Biochemist: The target is a NUDIX domain-containing protein from Chloroflexota, possibly just one domain of it.

Target sequence: MPISAYVAKLRAKIGNDLLLLPGVTAVVINSRDEVLLQLRRDTETWAPPSGGVEPGETVADAAIREVFEETGIAVAPARIVAVLSGRGYVVTYPNGDQMATVTTVFRCRPADDSTPRVNDDESLAIRYFPRDDLPENMLPRHRRIIALALKDCAPPYFDPPAQ

Starting binder sequence: GALSFDDPADAEYLFRQVAAYRYRRLAELGRADRPDDGPTPEDMEALARLYYERFRERHGTDDYSAFVASLR

Computed backbone of the complex, before any changes:
Amino acid sequence: MPISAYVAKLRAKIGNDLLLLPGVTAVVINSRDEVLLQLRRDTETWAPPSGGVEPGETVADAAIREVFEETGIAVAPARIVAVLSGRGYVVTYPNGDQMATVTTVFRCRPADDSTPRVNDDESLAIRYFPRDDLPENMLPRHRRIIALALKDCAPPYFDPPAQ
Amino acid sequence: GALSFDDPADAEYLFRQVAAYRYRRLAELGRADRPDDGPTPEDMEALARLYYERFRERHGTDDYSAFVASLR
């Protein structure tokens, strides 16, 4: 999917300057204790579905939309597992663009037993993986996010104050 | 000299080569400046190491210069 019209409009006005945008990540876990992952085209690594929040959406709306857009799976957000923010989430792209995110991480459950599929041009593959057999081709950050979502009854994680 | 992830200057060079490759791929897909979950500095190191491991497995060699060449 191309960049949102909202982000494109901002870039036209501010050039390469830092954009701070809200995002979501959805860790979808089915009744068989399997985790829904996409093989991302941009990194060629497995990751949970994720994306930006659009104007007018709640973070829960965005999580539902992103999972469906990427995988064809309808989900219900069950709980917030983390809010990720701060200096470690700033990206500088090779063209000089800078972006930072504040990301709400949800644990979600699928609404039904539908088979996931590649549903946009951002994924090379979509699969459920057993929680104890996650793929090796995964960024450590995504592995940590999944681990947080798999904890029972834990309060949401947040990055600690810097000082 | 020979490149290695163990040398900090070489590691930074290797990270930049993988970043350039990834962004060329994104540009081909019209996605060069997507705002969601792009690689953080930690992600860039991890991604470069993952790409090198795939290169080693695929080509049966442990040659960083050949790896960098493969990112064209």

All structures and outcomes here are computed, and none has been checked by experiment.

In the first trial, how is the A32I and D43K variant predicted to fare against the starting design?

Structural biologist: It fares worse, and cannot be placed reliably. The binder's loop residue A32 only grazes target Y93, but D43, in its second helix, lies against target L139 and forms a salt bridge with R141. Lysine would face a like charge there, a plausible cause, though the substitutions are not separated.

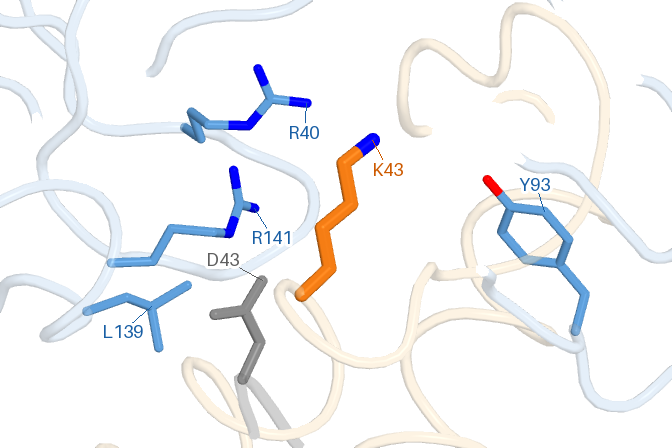
D43K near target L139 and R141, with the variant laid onto the earlier pose; old side chains are gray, new ones orange and target residues blue. Only one of the repeated predictions is pictured each time, with dashes for its possible hydrogen bonds; the description keeps to bonds found in a majority of the models.

Biochemist: Will D36E, in the loop, let the binder engage the target more strongly?

Structural biologist: No, about as strongly, by prediction. Aspartate touches target G51. The longer glutamate also reaches S50 but approaches the negative E122, so gain and cost may cancel.

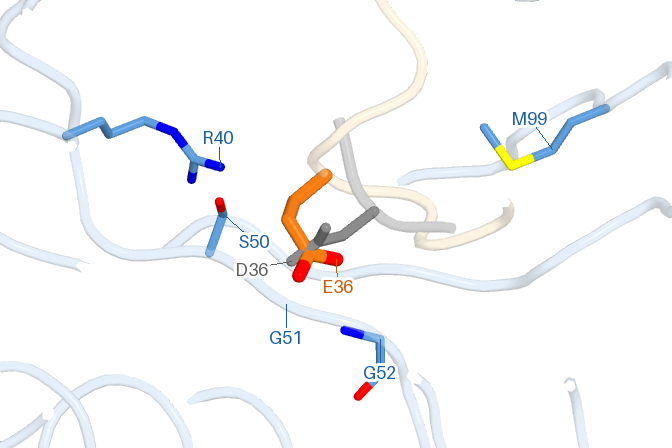
D36E beside target R40, S50 and G51.

Biochemist: Is predicted binding worse or better with L50A and Y51F in the second helix?

Structural biologist: Neither; essentially unchanged. L50 skims target T45 and the stretch from E136 to L139, while alanine brushes only N137. Phenylalanine loses the tyrosine's hydrogen bond to the backbone of target T43 but still rests on that residue, suggesting the hydroxyl is dispensable.

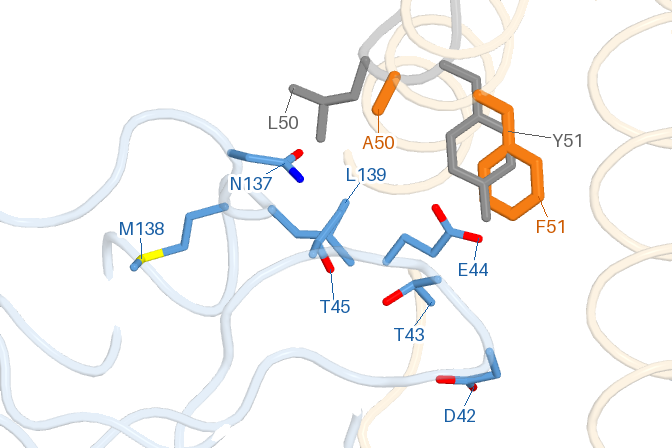
L50A and Y51F near target T43, N137 and L139.

Biochemist: How does the L47M and R54T variant compare with the incumbent, our best design so far?

Structural biologist: It is predicted to fare worse, with no trustworthy pose. On the second helix, L47 nestles against target T43 and L139, and R54 pairs with target E44. Methionine changes the hydrophobic shape and threonine removes the charge; either could be responsible.

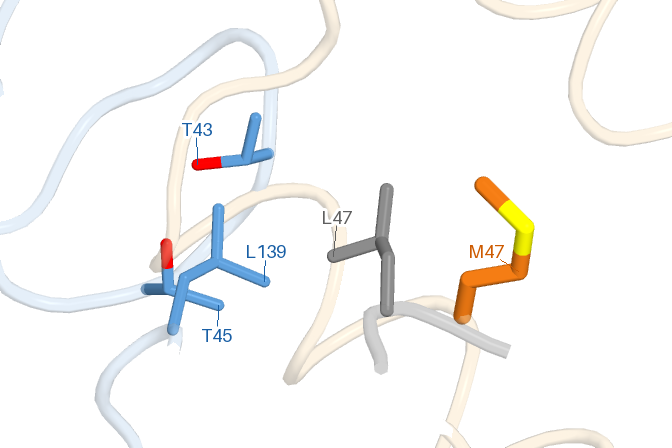
L47M near target T43 and L139, with the variant laid onto the earlier pose.

Biochemist: Will D37H in the loop strengthen binding?

Structural biologist: No, it is modelled as about equally strong. Aspartate makes a salt bridge with target R40 and a hydrogen bond to S50. Histidine trades both for contact with target T101, so those polar links appear replaceable.

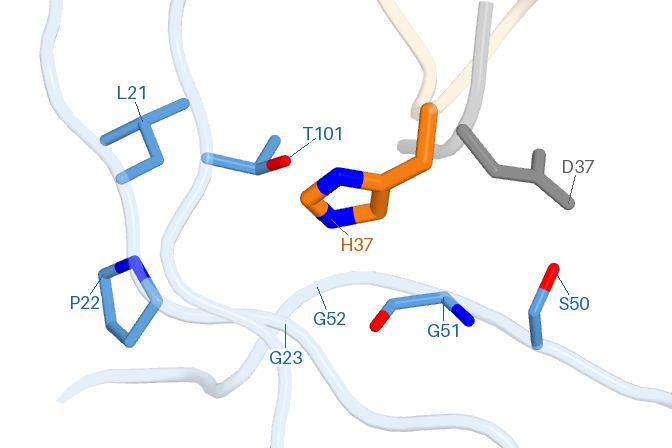
D37H near target S50, G51 and T101.

Biochemist: Is binding expected to be worse or better with R31A and P39A in the loop?

Structural biologist: Neither. Alanine gives up R31's salt bridge with target E122 and its hydrogen bond to the M1 backbone, but also escapes the like charge of R40. At binder position 39, a faint touch on target V91 becomes closer contact. These changes may offset one another.

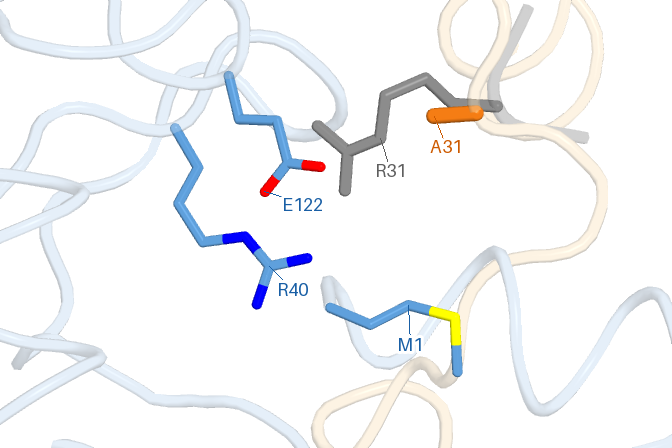
R31A near target M1, R40 and E122.

Biochemist: How does the E42M and Y51G variant fare in the predictions?

Structural biologist: Worse, and its placement is uncertain. Methionine cannot keep E42's salt bridge with target R144. Glycine removes the ring that meets target T43, which phenylalanine preserves, and may loosen the second helix. Their shares of the loss are unknown.

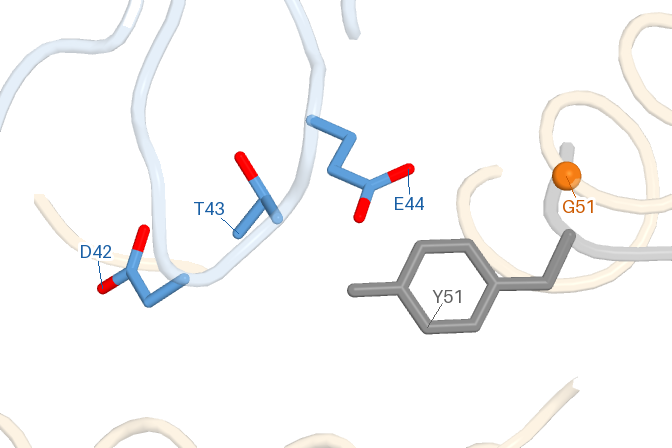
Y51G beside target D42, T43 and E44.

Biochemist: Will D33L and D37T in the loop give a firmer hold?

Structural biologist: No, a weaker one is predicted, without a dependable pose. D33 touches target I3 and sits near the like-charged D97, while D37 links to target R40 and S50. Histidine drops those links harmlessly, so their loss alone seems insufficient. The contacts leave this result unexplained.

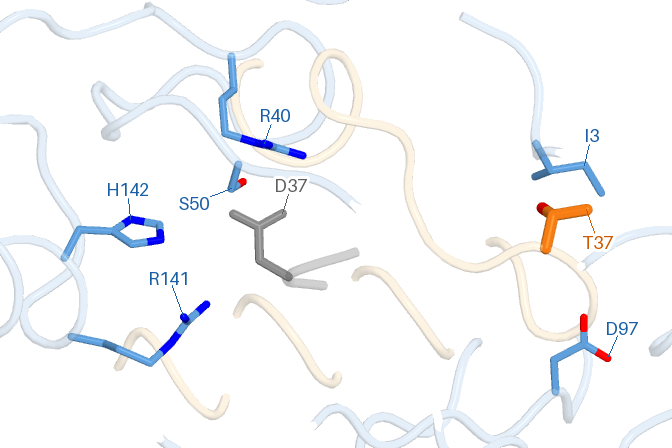
D37T near target R40 and S50, with the variant laid onto the earlier pose.

Biochemist: Is predicted binding worse or better with R22M and A32L?

Structural biologist: Better, and this becomes the incumbent. On the first helix, methionine gives up the salt bridge with target D42 but lies against D42 and T43, and the binder's R31 takes over the pairing. L32 lightly reaches target N95 and M99 as well as Y93. Added hydrophobic surface may help, though neither substitution is tested alone.

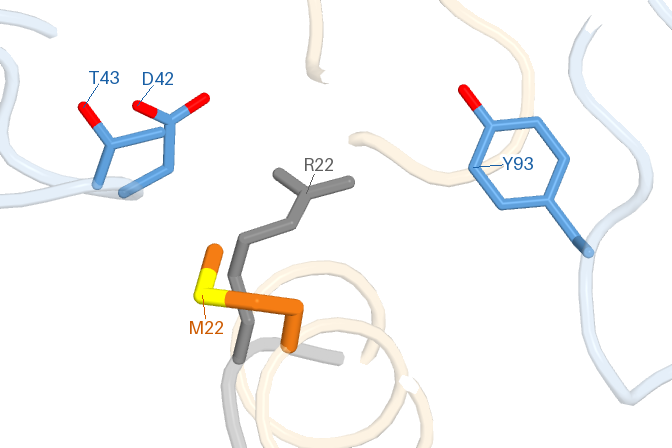
R22M near target D42, T43 and Y93.

Biochemist: How does the L26A and D43S variant compare with this incumbent?

Structural biologist: It is predicted to fare far worse, with no reliable placement. L26, on the first helix, contacts target D42 and Y93, probably beyond an alanine's reach. Serine forfeits D43's salt bridge with target R141. Both helices may therefore lose their footing at once.

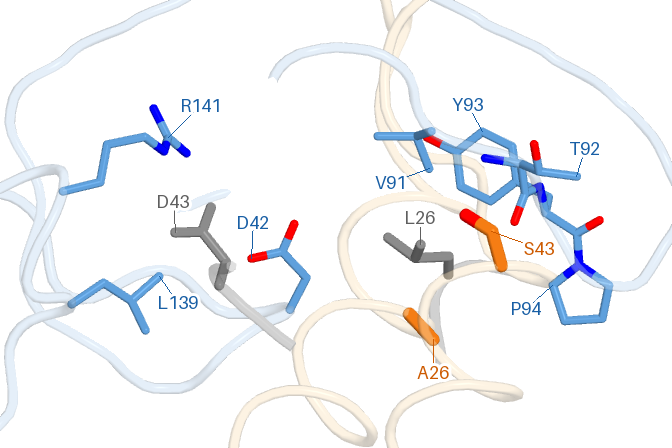
L26A and D43S near target D42, Y93, L139 and R141, with the variant laid onto the earlier pose.

Biochemist: Will P39L in the loop let the binder engage more strongly?

Structural biologist: Yes, far more strongly in the prediction, and it is carried forward. Proline merely brushes target T43 and V91, whereas leucine settles against V91 and Y93. The binder's Y23 gains a hydrogen bond to target N95, and its D33 gains contact with target L19 and a backbone hydrogen bond to Y93. I infer that leucine covers a hydrophobic patch and helps reseat the loop.

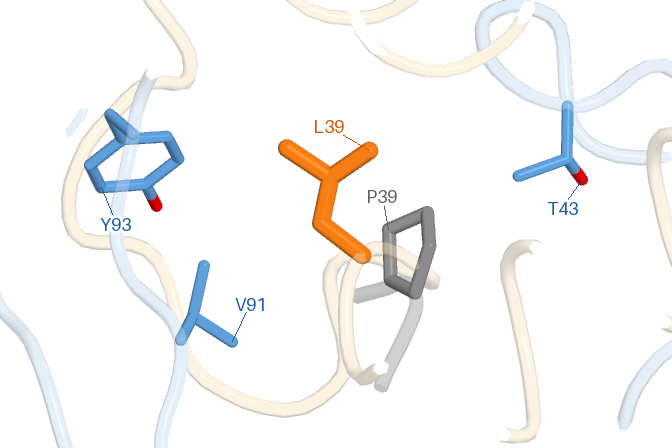
P39L beside target T43, V91 and Y93.

Biochemist: Is modelled binding worse or better with D36L and A46Q?

Structural biologist: Far worse. By now the binder's D36 forms salt bridges with target R40 and R141 and hydrogen bonds with R40, S50 and H142. Leucine loses them all and just grazes target Y93, and other binder contacts with target D42 and Y93 disappear. Q46 touches target P140 as alanine does, so suspicion falls on stripping the polar group from position 36, without proof.

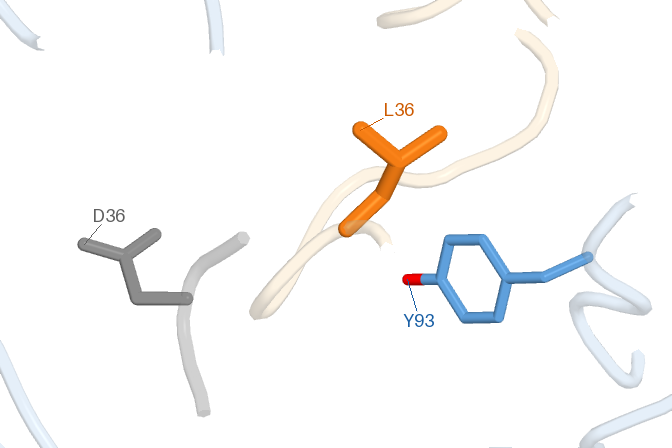
D36L near target Y93, with the old binder laid onto the new pose.

Biochemist: How does the L50G variant fare against the incumbent?

Structural biologist: Far worse in the prediction, with no convincing pose. L50 only skims target T45 and E136 to L139, so contacts explain little. Since alanine is tolerated in an earlier trial, glycine's flexibility may be destabilizing the second helix.

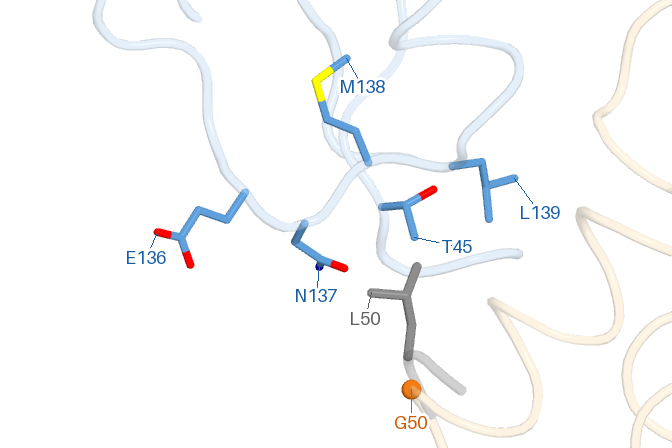
L50G near target T45, N137 and L139.

Biochemist: Will D37G and G38L in the loop tighten binding?

Structural biologist: Yes, stronger binding is predicted, making this the incumbent. G38 has only faint contact with target L139 and R141. Leucine fits against target Y89, V91, M99 and T101, and its backbone hydrogen-bonds to R141. G37 drops a hydrogen bond to target Y93, and binder D36 loses its target R40 salt bridge and S50 hydrogen bond. Filling the hydrophobic patch probably outweighs those losses, but glycine may also help the loop turn.

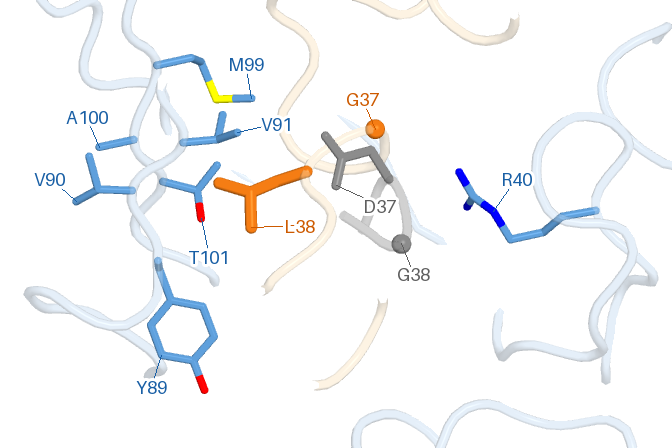
D37G and G38L near target R40, Y89, V91, M99 and T101, with the old binder laid onto the new pose.

Biochemist: Is predicted binding worse or better with R31E and T40Q?

Structural biologist: Neither. Glutamate loses R31's salt bridges with target D42 and E122 and faces D42 with a like charge. Glutamine turns slight contact into a hydrogen bond to the backbone of target G88 and rests on Y89. The binder's loop also gains contacts with target M1 and I3, which may compensate.

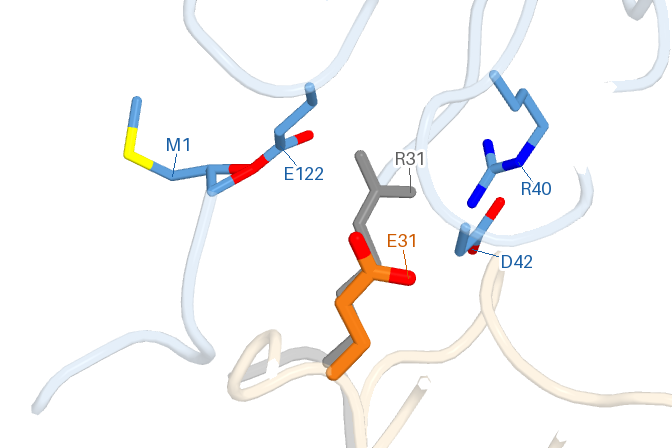
R31E near target R40, D42 and E122.

Biochemist: How does the L32M and D36K variant fare?

Structural biologist: About equally, by prediction. Methionine keeps leucine's contact with target Y93. Lysine turns D36's unfavorable proximity to target E70 and E122 into salt bridges and hydrogen-bonds to Q38, but approaches the positive R40. This site offers both charges, which may be why either sign is accepted.

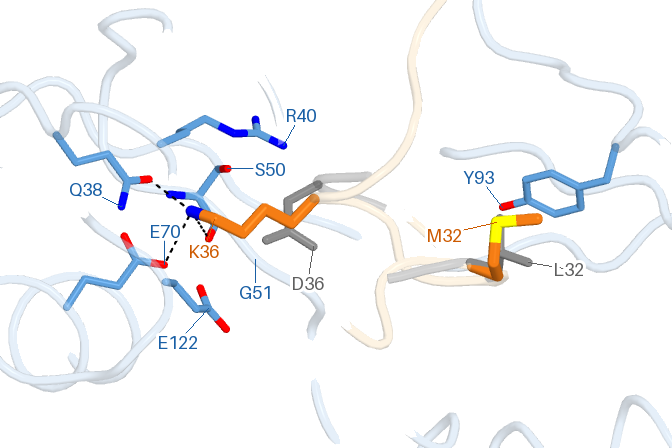
L32M and D36K near target R40, E70, Y93 and E122.

Biochemist: Will R34G and L47D let the binder engage more strongly?

Structural biologist: No, far less strongly in the model, which cannot settle on a pose. Glycine removes the loop's R34 salt bridge with target E122. Aspartate puts a charge where L47 meets target T43 and L139, likely a costly burial, though its effect is not isolated.

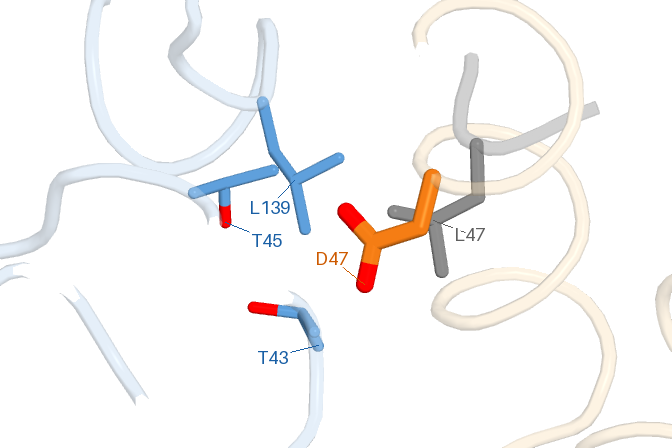
L47D near target T43 and L139, with the variant laid onto the earlier pose.

Biochemist: Is binding expected to be worse or better with R34H?

Structural biologist: Neither. Histidine loses the salt bridge with target E122 but touches M1 and G51 and hydrogen-bonds to the M1 backbone. Neighboring loop contacts shift both ways, so that bridge seems exchangeable.

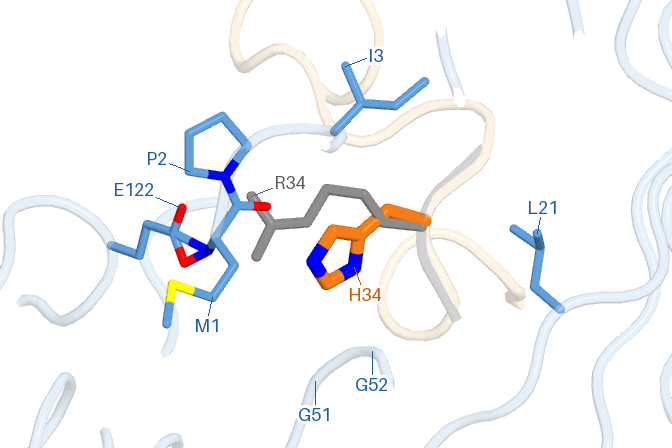
R34H near target M1, G51 and E122.

Biochemist: How does R34H together with D43W compare with the incumbent?

Structural biologist: It is predicted to fare far worse, with no credible placement. R34H alone is tolerated, which points to D43W. Tryptophan removes the salt bridge with target R141 and may crowd L139.

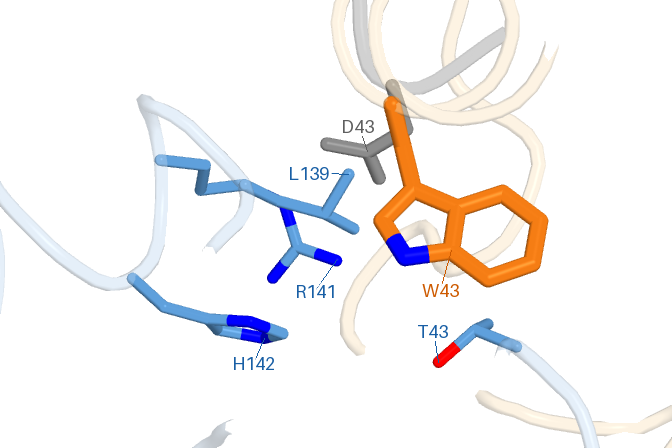
D43W near target L139 and R141, with the variant laid onto the earlier pose.

Biochemist: Which design comes out best overall?

Structural biologist: The one carrying R22M, A32L, D37G, G38L and P39L. It is predicted to bind far better than the start, with a confidently modelled interface.

Final sequence: GALSFDDPADAEYLFRQVAAYMYRRLAELGRLDRPDGLLTPEDMEALARLYYERFRERHGTDDYSAFVASLR

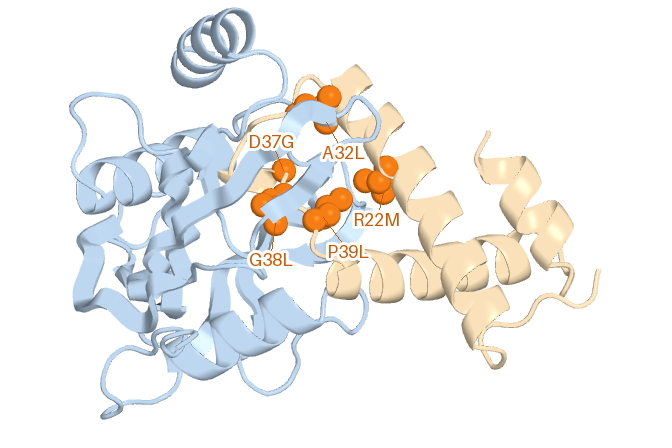
The final complex, with the target pale blue, the binder pale orange and side chains that differ from the start as orange spheres.

Biochemist: What does this target want from a binder?

Structural biologist: The predictions favor hydrophobic side chains in the binder's loop: L38 against target Y89, V91, M99 and T101, L32 against Y93, and P35 beside L21 and P22. Leucine at binder position 39 gives the clearest single gain, although it ends up against target T43. Position 36 seems to suit a charged side chain of either sign, while 31, 34 and 37 accept some substitutions.

The binder's helices surround target D42 and T43 with M22, L26, L29, L47 and an aromatic ring at 51, while its Y23 meets target Y93 and P94. The predictions favor keeping these, along with salt bridges from binder E42, D43 and R54 to target R144, R141 and E44, respectively. Much of that evidence comes from paired substitutions, but every variant replacing binder D43 or L47 fares worse. They also argue against glycine at binder position 50 and, less certainly, against glycine at 51 or leucine at 36.